The target is the carrier domain of the nonribosomal peptide synthetase atnA from Emericella nidulans.

Target sequence: EPVTETEKAVASLWSQVLKIPYESFGLNDNFFRLGGDSISAMKLSAAARSTGMSLTVAKIFGHPTLEAMSQIAVELS

Starting antibody Fv, numbered sequentially along each chain: VH: DVQLQESGPGLVKPSQSLSLTCTVTGYSITSFGLFNWIRQFPGNKLEWMGYIGFKGATSYNPSLKSRISITRDTSKNQFFLQLNSVTTEDTATYYCAILYLPYSYWGQGTLVTVSA VL: DIVLTQSPTIMSVSPGEKVTLTCSASSSVNTYYLYWYQQKPGSSPKVWIYSTSDLASGVPARFSGSGSGTSYSLTISSMEAEDAASYFCLQGDQKPFTFGGGTKLELK

This is the structural model for those sequences.
Amino acid sequence: EPVTETEKAVASLWSQVLKIPYESFGLNDNFFRLGGDSISAMKLSAAARSTGMSLTVAKIFGHPTLEAMSQIAVELS
Amino acid sequence: DVQLQESGPGLVKPSQSLSLTCTVTGYSITSFGLFNWIRQFPGNKLEWMGYIGFKGATSYNPSLKSRISITRDTSKNQFFLQLNSVTTEDTATYYCAILYLPYSYWGQGTLVTVSA
Amino acid sequence: DIVLTQSPTIMSVSPGEKVTLTCSASSSVNTYYLYWYQQKPGSSPKVWIYSTSDLASGVPARFSGSGSGTSYSLTISSMEAEDAASYFCLQGDQKPFTFGGGTKLELK
Repeated sequence: EPVTETEKAVASLWSQVLKIPYESFGLNDNFFRLGGDSISAMKLSAAARSTGMSLTVAKIFGHPTLEAMSQIAVELS
Repeated sequence: DVQLQESGPGLVKPSQSLSLTCTVTGYSITSFGLFNWIRQFPGNKLEWMGYIGFKGATSYNPSLKSRISITRDTSKNQFFLQLNSVTTEDTATYYCAILYLPYSYWGQGTLVTVSA
Repeated sequence: DIVLTQSPTIMSVSPGEKVTLTCSASSSVNTYYLYWYQQKPGSSPKVWIYSTSDLASGVPARFSGSGSGTSYSLTISSMEAEDAASYFCLQGDQKPFTFGGGTKLELK
């Protein structure tokens, strides 16, 4: 279950982009195993930017679990 | 419920500074989001002025960069606009807004008239 | 700056008619950062369509968006009275973020 503010924010973006319920996945789930692909990764990157978060496509592929992805998300400067 | 409310003087004289406050309830300004100032001129043209991010980083429209400052007070959950050296061309309705897709949260707007 | 041009400035349509609003950009815009806003008189703008074609929460299914590069559109399959409003496109691709001049959609 998401706990930190960053984890909750990233989880909300996953739910929005993958079109799955926020409550249906947790910290150990993998974006790509939940139906993510390169197109949805680009959508996730764009959605993160619109919320003030920098989350590049390369980082999404390199850190595909909710927990790992949340740890590498940073403020958009 | 997320609510934003702009406040500040409705009338400012040329060459003075315009100062507005956005008071946010129901959402922390240290939570993820972009905390924007946007203005709408007579004739309805909209202009993005700038934002302050959730950790305090700012980004400004280059057309305003020498005159604009966006700051915040996280203890009051407020963020602020200062626009220096105003002219009558700065007369507009000023909105504060949080962009968080698929939602957007905007204040009701406040008219600021710049007149001698 | 990317200039977004919306025409016509005012459009009057009868209930049930198909409506197409256009937004033309001076240079290419990444489709993920092209947005449409609806604004009714006396109210602030609300996001209506994001990422070119995704409907914001609560937007009726009769609305759709499409486009790429420099050419984008918002379509209403059948005009309803509640759709009368001003519609603005926004690009959030390159700073400064810029809005189109808007199209006022009126019920005839």

All structures and binding effects described here are computed predictions, not measurements.

## Variant 1: light Y32T

Light Y32T ranks worse than the starting design. The CDR-L1 tyrosine lies against M42, K43 and A46 on a target helix, and threonine is probably too short to cover them. The variant has no reliable pose, so the starting design remains the working design.

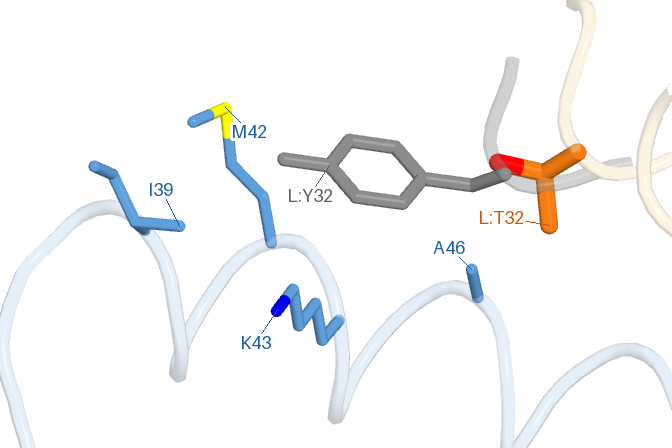
Light Y32T near target M42, K43 and A46, with the old side chain gray, the new one orange and target residues blue. Each close-up shows one of several predicted models, with close polar atoms joined by dashes; the text goes by what most predictions agree on, which may be fewer bonds.

## Variant 2: heavy F32M and G53N

Heavy F32M with G53N is predicted to weaken binding greatly. Heavy F32 in CDR-H1 covers target E5, T6, A9 and M53, while heavy G53 in CDR-H2 only grazes target E75. Losing the flat ring or crowding the glycine site could be responsible, but the model cannot place this variant with confidence.

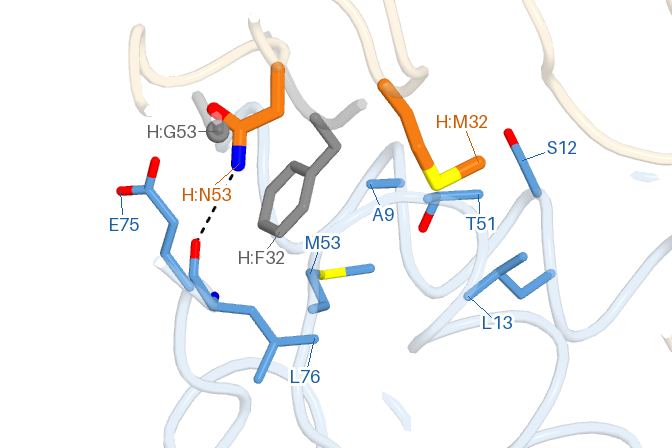
Heavy F32M and G53N with target A9, M53 and E75.

## Variant 3: heavy L34N and F54W

Combining heavy L34N and F54W is computed to be unfavorable. Both original side chains rest on target G52, and heavy F54 also meets target E75 through packing and a backbone hydrogen bond. No dependable pose emerges, though a polar amide and a larger ring may fit poorly against this loop.

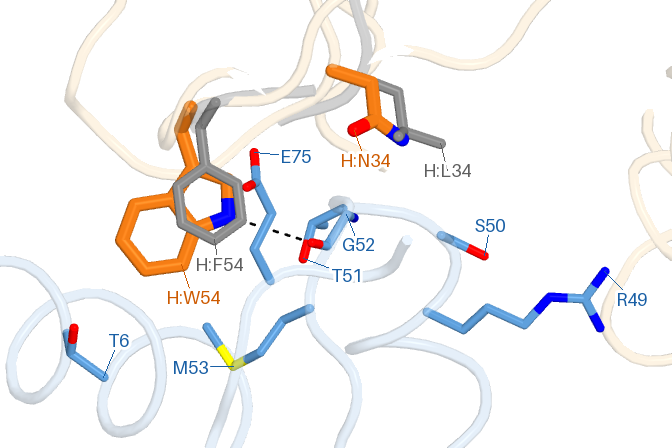
Heavy L34N and F54W with target G52, M53 and E75.

## Variant 4: heavy A57F

With heavy A57F, the antibody is expected to be a weaker binder. This CDR-H2 alanine only brushes target E75 and L76, and the phenylalanine's placement is uncertain. The contacts do not explain the loss.

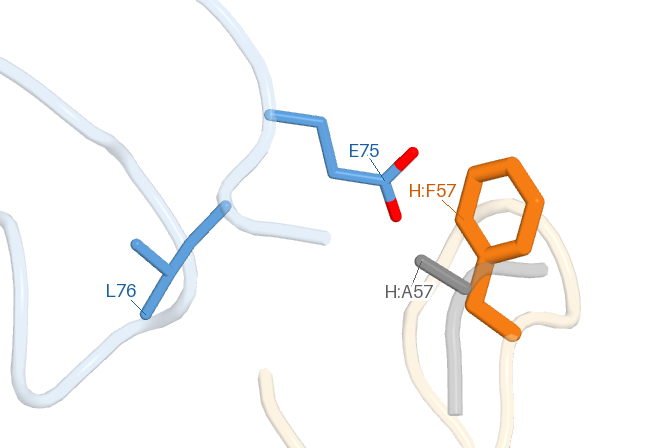
Heavy A57F beside target E75 and L76.

## Variant 5: heavy F54S and L101Y

Heavy F54S together with L101Y ranks far better and becomes the working design. In CDR-H3, heavy L101 touched target S50 and made a backbone hydrogen bond to Q16. The tyrosine spreads over target L13, A47 and S50, and the backbone bond now goes to T51. Its ring plausibly fills more of the space between the helices.

Heavy S54 gives up the phenylalanine's packing, but keeps the backbone bond to target E75 and adds a second hydrogen bond there. Elsewhere, heavy F32 reaches target E75 and light Y33 gains a hydrogen bond to target R49. Either edit, or both, could account for the gain.

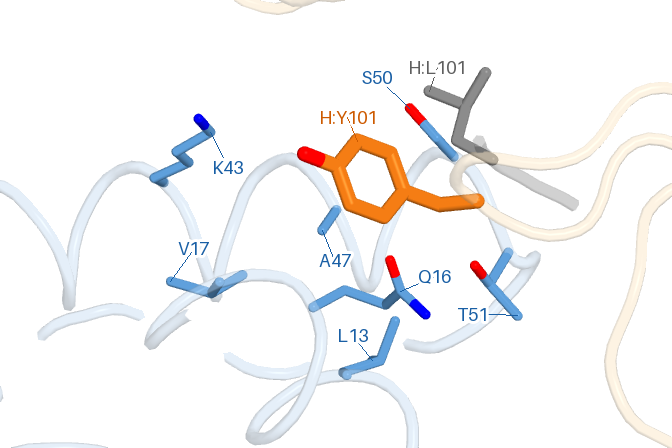
Heavy L101Y among target L13, Q16, A47, S50 and T51.

## Variant 6: light Y33N

Light Y33N is predicted to be highly damaging. The CDR-L1 tyrosine lies on target A46 and R49 and hydrogen-bonds to the arginine. The variant's pose is unresolved, but asparagine probably lacks the reach and ring surface to do both jobs.

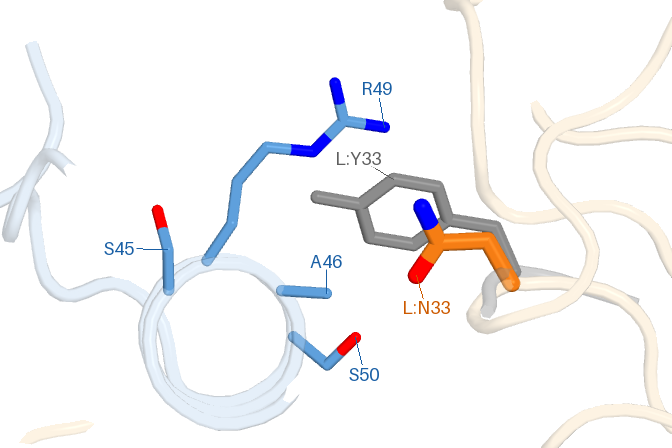
Light Y33N, laid onto the earlier design's pose, near target A46 and R49.

## Variant 7: heavy L34Y and light Y33R

Pairing heavy L34Y with light Y33R ranks far worse and yields no trustworthy pose. The first edit puts a bulkier group where leucine meets target G52. The second again removes the tyrosine from target A46 and R49, and may add repulsion between two arginines.

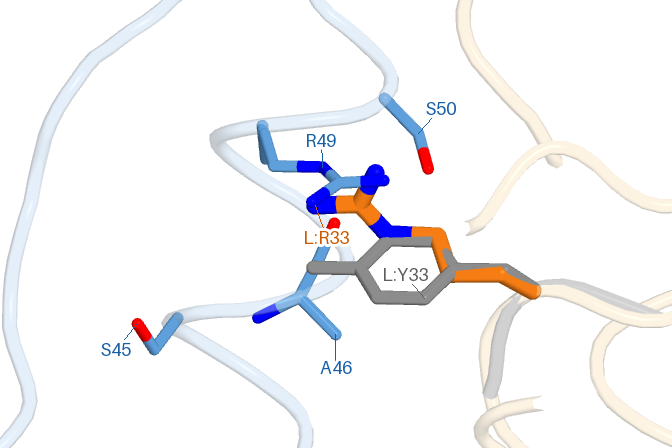
Light Y33R, overlaid on the earlier design's pose, with target A46 and R49.

## Variant 8: heavy S31Y, F32H and K55S

Heavy S31Y, F32H and K55S together are computed to be very unfavorable. Heavy S31 hardly reaches target E5, but heavy F32 now covers target T6, A9, M53 and E75, and heavy K55 lies against E75. A more polar ring and the loss of a positive charge beside glutamate are both plausible costs, although the new contacts cannot be determined.

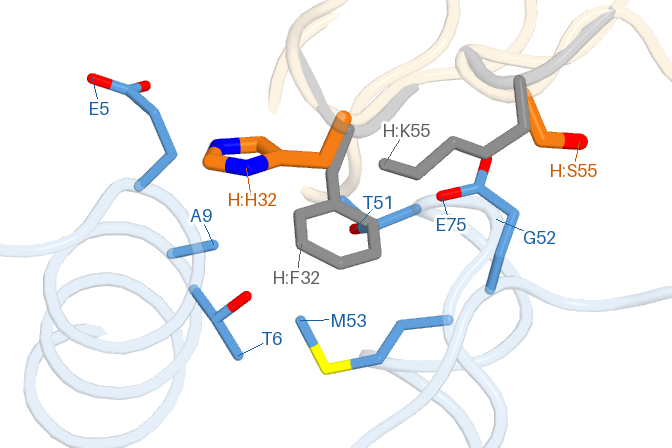
Heavy F32H and K55S, set on the earlier design's pose, near target T6, A9, M53 and E75.

## Variant 9: heavy G33Y, Y51Q and K55H

The variant carrying heavy G33Y, Y51Q and K55H is expected to be a much weaker binder. Heavy G33 makes a backbone-to-backbone hydrogen bond with target T51, a close approach that a tyrosine might obstruct. Heavy Y51 only skims target L76, and heavy K55 rests on target E75. Without a credible pose, the cause stays open.

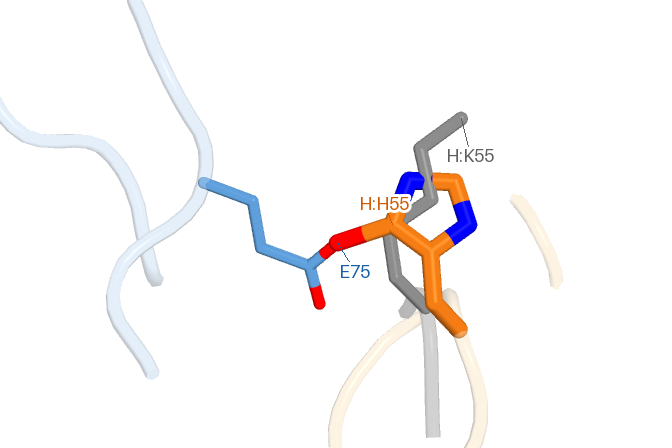
Heavy K55H beside target E75.

## Variant 10: heavy L99E and P102Q

Heavy L99E plus P102Q, both in CDR-H3, is predicted to weaken binding sharply. The glutamate, like the leucine, scarcely meets target S50 and T51, while the glutamine trades proline's packing on target Q16 for a hydrogen bond. Heavy L34 and Y101 pick up some contacts, but Y101 loses target L13, S50 and its backbone bond to T51. That rearrangement may outweigh the new bond.

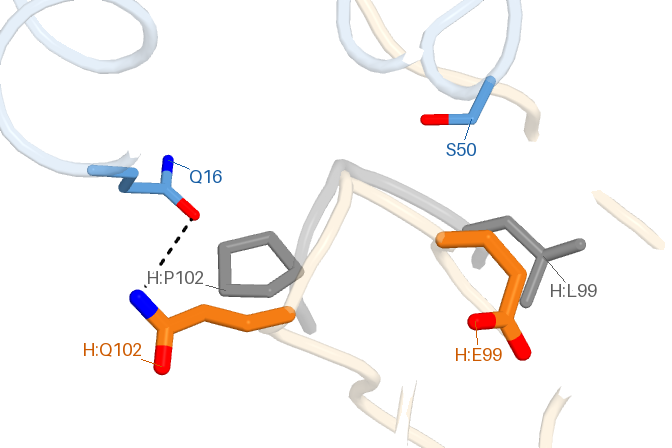
Heavy L99E and P102Q with target Q16 and S50.

## Variant 11: light D54Y

Light D54Y ranks far worse. The CDR-L2 aspartate forms a salt bridge with target K43, which a neutral tyrosine cannot replace. The variant cannot be positioned reliably, but this lone edit suggests that the charge pair matters.

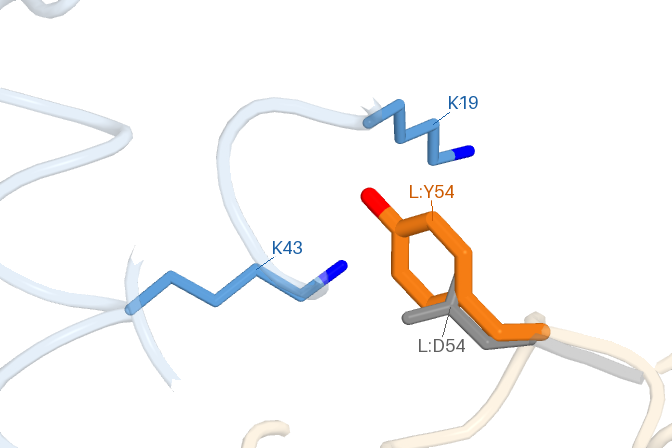
Light D54Y, superposed on the earlier design's pose, near target K19 and K43.

## Variant 12: heavy P102E and light Y32W

Heavy P102E with light Y32W is predicted to be very damaging. The glutamate stays against target Q16 and adds a salt bridge to K19, and heavy Y103 also reaches Q16. However, the tryptophan keeps only target K43 and A46, letting go of M42. Heavy Y101 loses target L13 and its bond to T51, and light Y33 loses its bond to target R49. Both replacements of the proline accompany a shift in heavy Y101, so its rigidity may help shape the loop.

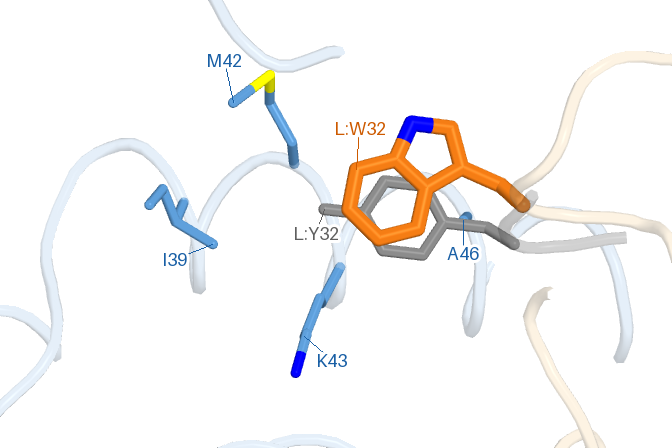
Light Y32W with target M42, K43 and A46.

## Variant 13: heavy F32G and S54F

The combination of heavy F32G and S54F is computed to be strongly unfavorable. Glycine abandons the ring's broad contact and only grazes target A9 and T51. The restored heavy F54 touches target M53 and keeps the backbone bond to E75, but loses serine's extra bond. Light Y33 also loses its bond to target R49. New contacts from heavy L34 and G56 apparently cannot compensate.

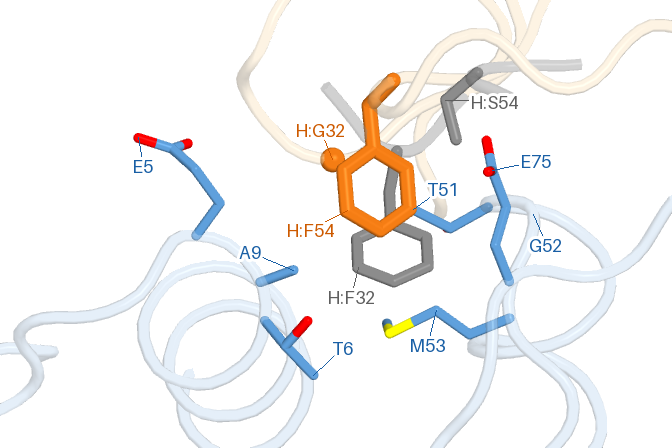
Heavy F32G and S54F near target T6, A9, M53 and E75.

## Variant 14: heavy F32T and light Y33E

A far weaker binder is expected from heavy F32T with light Y33E. One ring leaves target T6, A9, M53 and E75, and the other leaves A46 and R49. Glutamate could in principle pair with that arginine, but no convincing pose appears, and the lost aromatic packing may matter more.

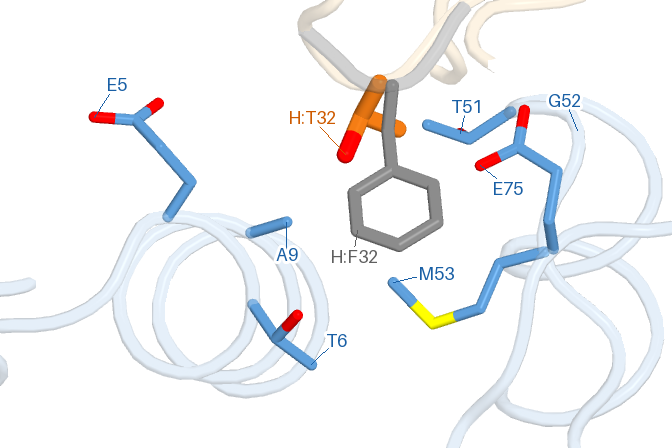
Heavy F32T, placed on the earlier design's pose, with target T6, A9, M53 and E75.

## Variant 15: heavy L99H

Heavy L99H is predicted to strengthen binding and is carried into the working design. Where leucine hardly reached target S50 and T51, histidine sits against S50, and heavy Y101 adds packing on target Q16. The benefit may come from direct contact or from a better-seated CDR-H3.

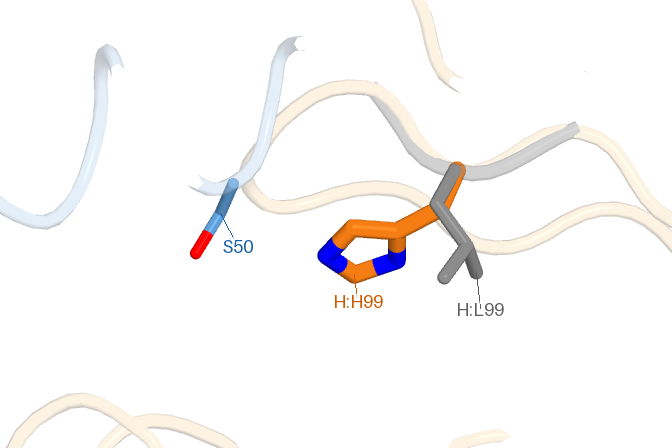
Heavy L99H beside target S50.

## Variant 16: heavy G53R, heavy A57N and light G92Y

Heavy G53R, heavy A57N and light G92Y together rank far worse. The arginine extends from a position of minimal contact to lie on target L76 and S77 and hydrogen-bond to their backbone. The asparagine only brushes S77, and light Y92 in CDR-L3 keeps glycine's backbone bond to target R49. Heavy S54 regains a bond to target E75 that had lapsed in the working design, while light Y35 loses one to target S50. These contacts do not readily explain so large a drop.

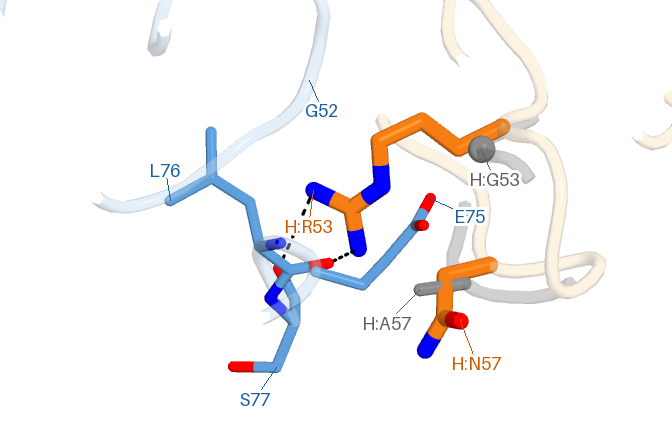
Heavy G53R and A57N with target E75, L76 and S77.

## Variant 17: heavy S54A, heavy H99A and light G92S

The set of heavy S54A, heavy H99A and light G92S is predicted to be advantageous, and it becomes the working design. Heavy A54 and light S92 preserve the backbone bonds to target E75 and R49, respectively. Heavy A99 only skims target S50 and T51, so histidine's packing seems dispensable here. The contacts show no clear source for the improvement.

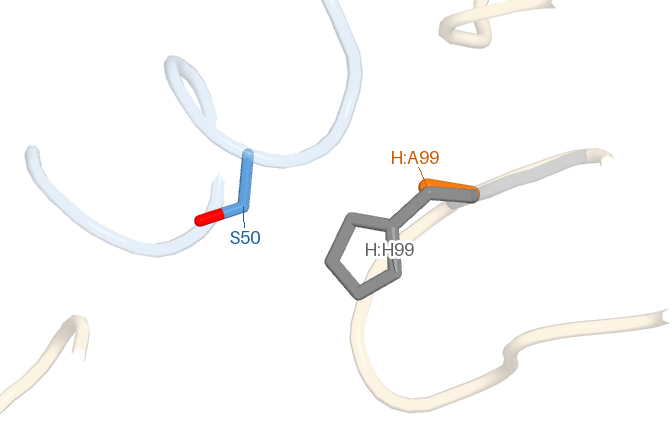
Heavy H99A near target S50.

## Variant 18: heavy S31L, heavy Y100W and light Y32W

Heavy S31L, heavy Y100W and light Y32W are jointly predicted to weaken binding substantially. The leucine gains packing on target E5, and light W32 matches tyrosine's contacts with target M42, K43 and A46. Heavy W100, though, leaves the tyrosine's place on target T51 and only grazes S50. That is the most visible loss, but both variants containing light W32 rank poorly, so it may contribute too.

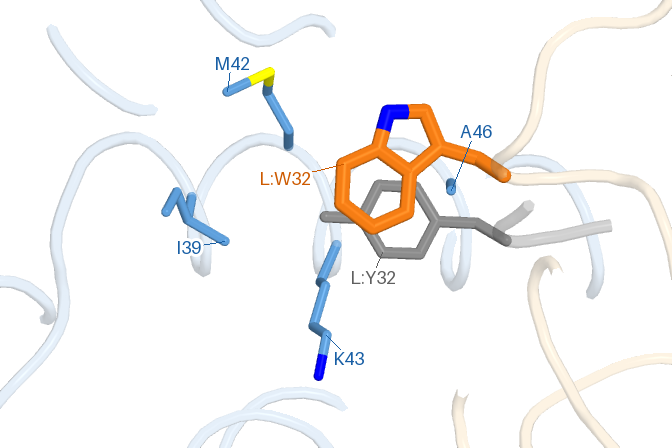
Light Y32W against target M42, K43 and A46.

## What the target wants

The best design is variant 17, which carries heavy F54A, L99A and L101Y and light G92S. It ranks far better than the start, and its interface is predicted with confidence.

Final sequence: VH: DVQLQESGPGLVKPSQSLSLTCTVTGYSITSFGLFNWIRQFPGNKLEWMGYIGAKGATSYNPSLKSRISITRDTSKNQFFLQLNSVTTEDTATYYCAIAYYPYSYWGQGTLVTVSA VL: DIVLTQSPTIMSVSPGEKVTLTCSASSSVNTYYLYWYQQKPGSSPKVWIYSTSDLASGVPARFSGSGSGTSYSLTISSMEAEDAASYFCLQSDQKPFTFGGGTKLELK

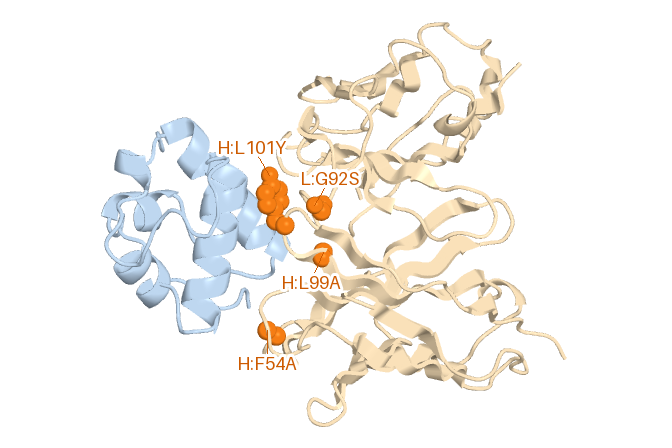
The final complex, with the target pale blue, the binder pale orange and side chains that differ from the start as orange spheres.

The predictions favor aromatic rings across the target's helices: heavy F32 over target T6, A9, M53, V74 and E75, heavy Y100 on target T51, and heavy Y101 across target L13, Q16, A47 and S50. Light Y32 covers target M42, K43 and A46, and light Y33 meets target A46 and R49. The light-chain tyrosines have support from single edits, whereas the heavy-chain rings change only in combinations.

Acidic partners suit the target's basic residues, with light D54 bridging to target K43 and light D93 to target R49. Backbone hydrogen bonds tie heavy G33 and Y101 to target T51, heavy A54 and K55 to target E75, and light S92 and D93 to target R49. Small side chains suffice at heavy 54, heavy 99 and light 92. Heavy L34 on target G52 and heavy P102 on target Q16 appear worth keeping.

The predictions argue against shrinking the contact rings, swapping the tyrosines for tryptophan, removing the charge at light 54, or adding bulk at heavy 53 and 57. A new hydrogen bond or salt bridge is not expected to help when it comes at the expense of the established packing.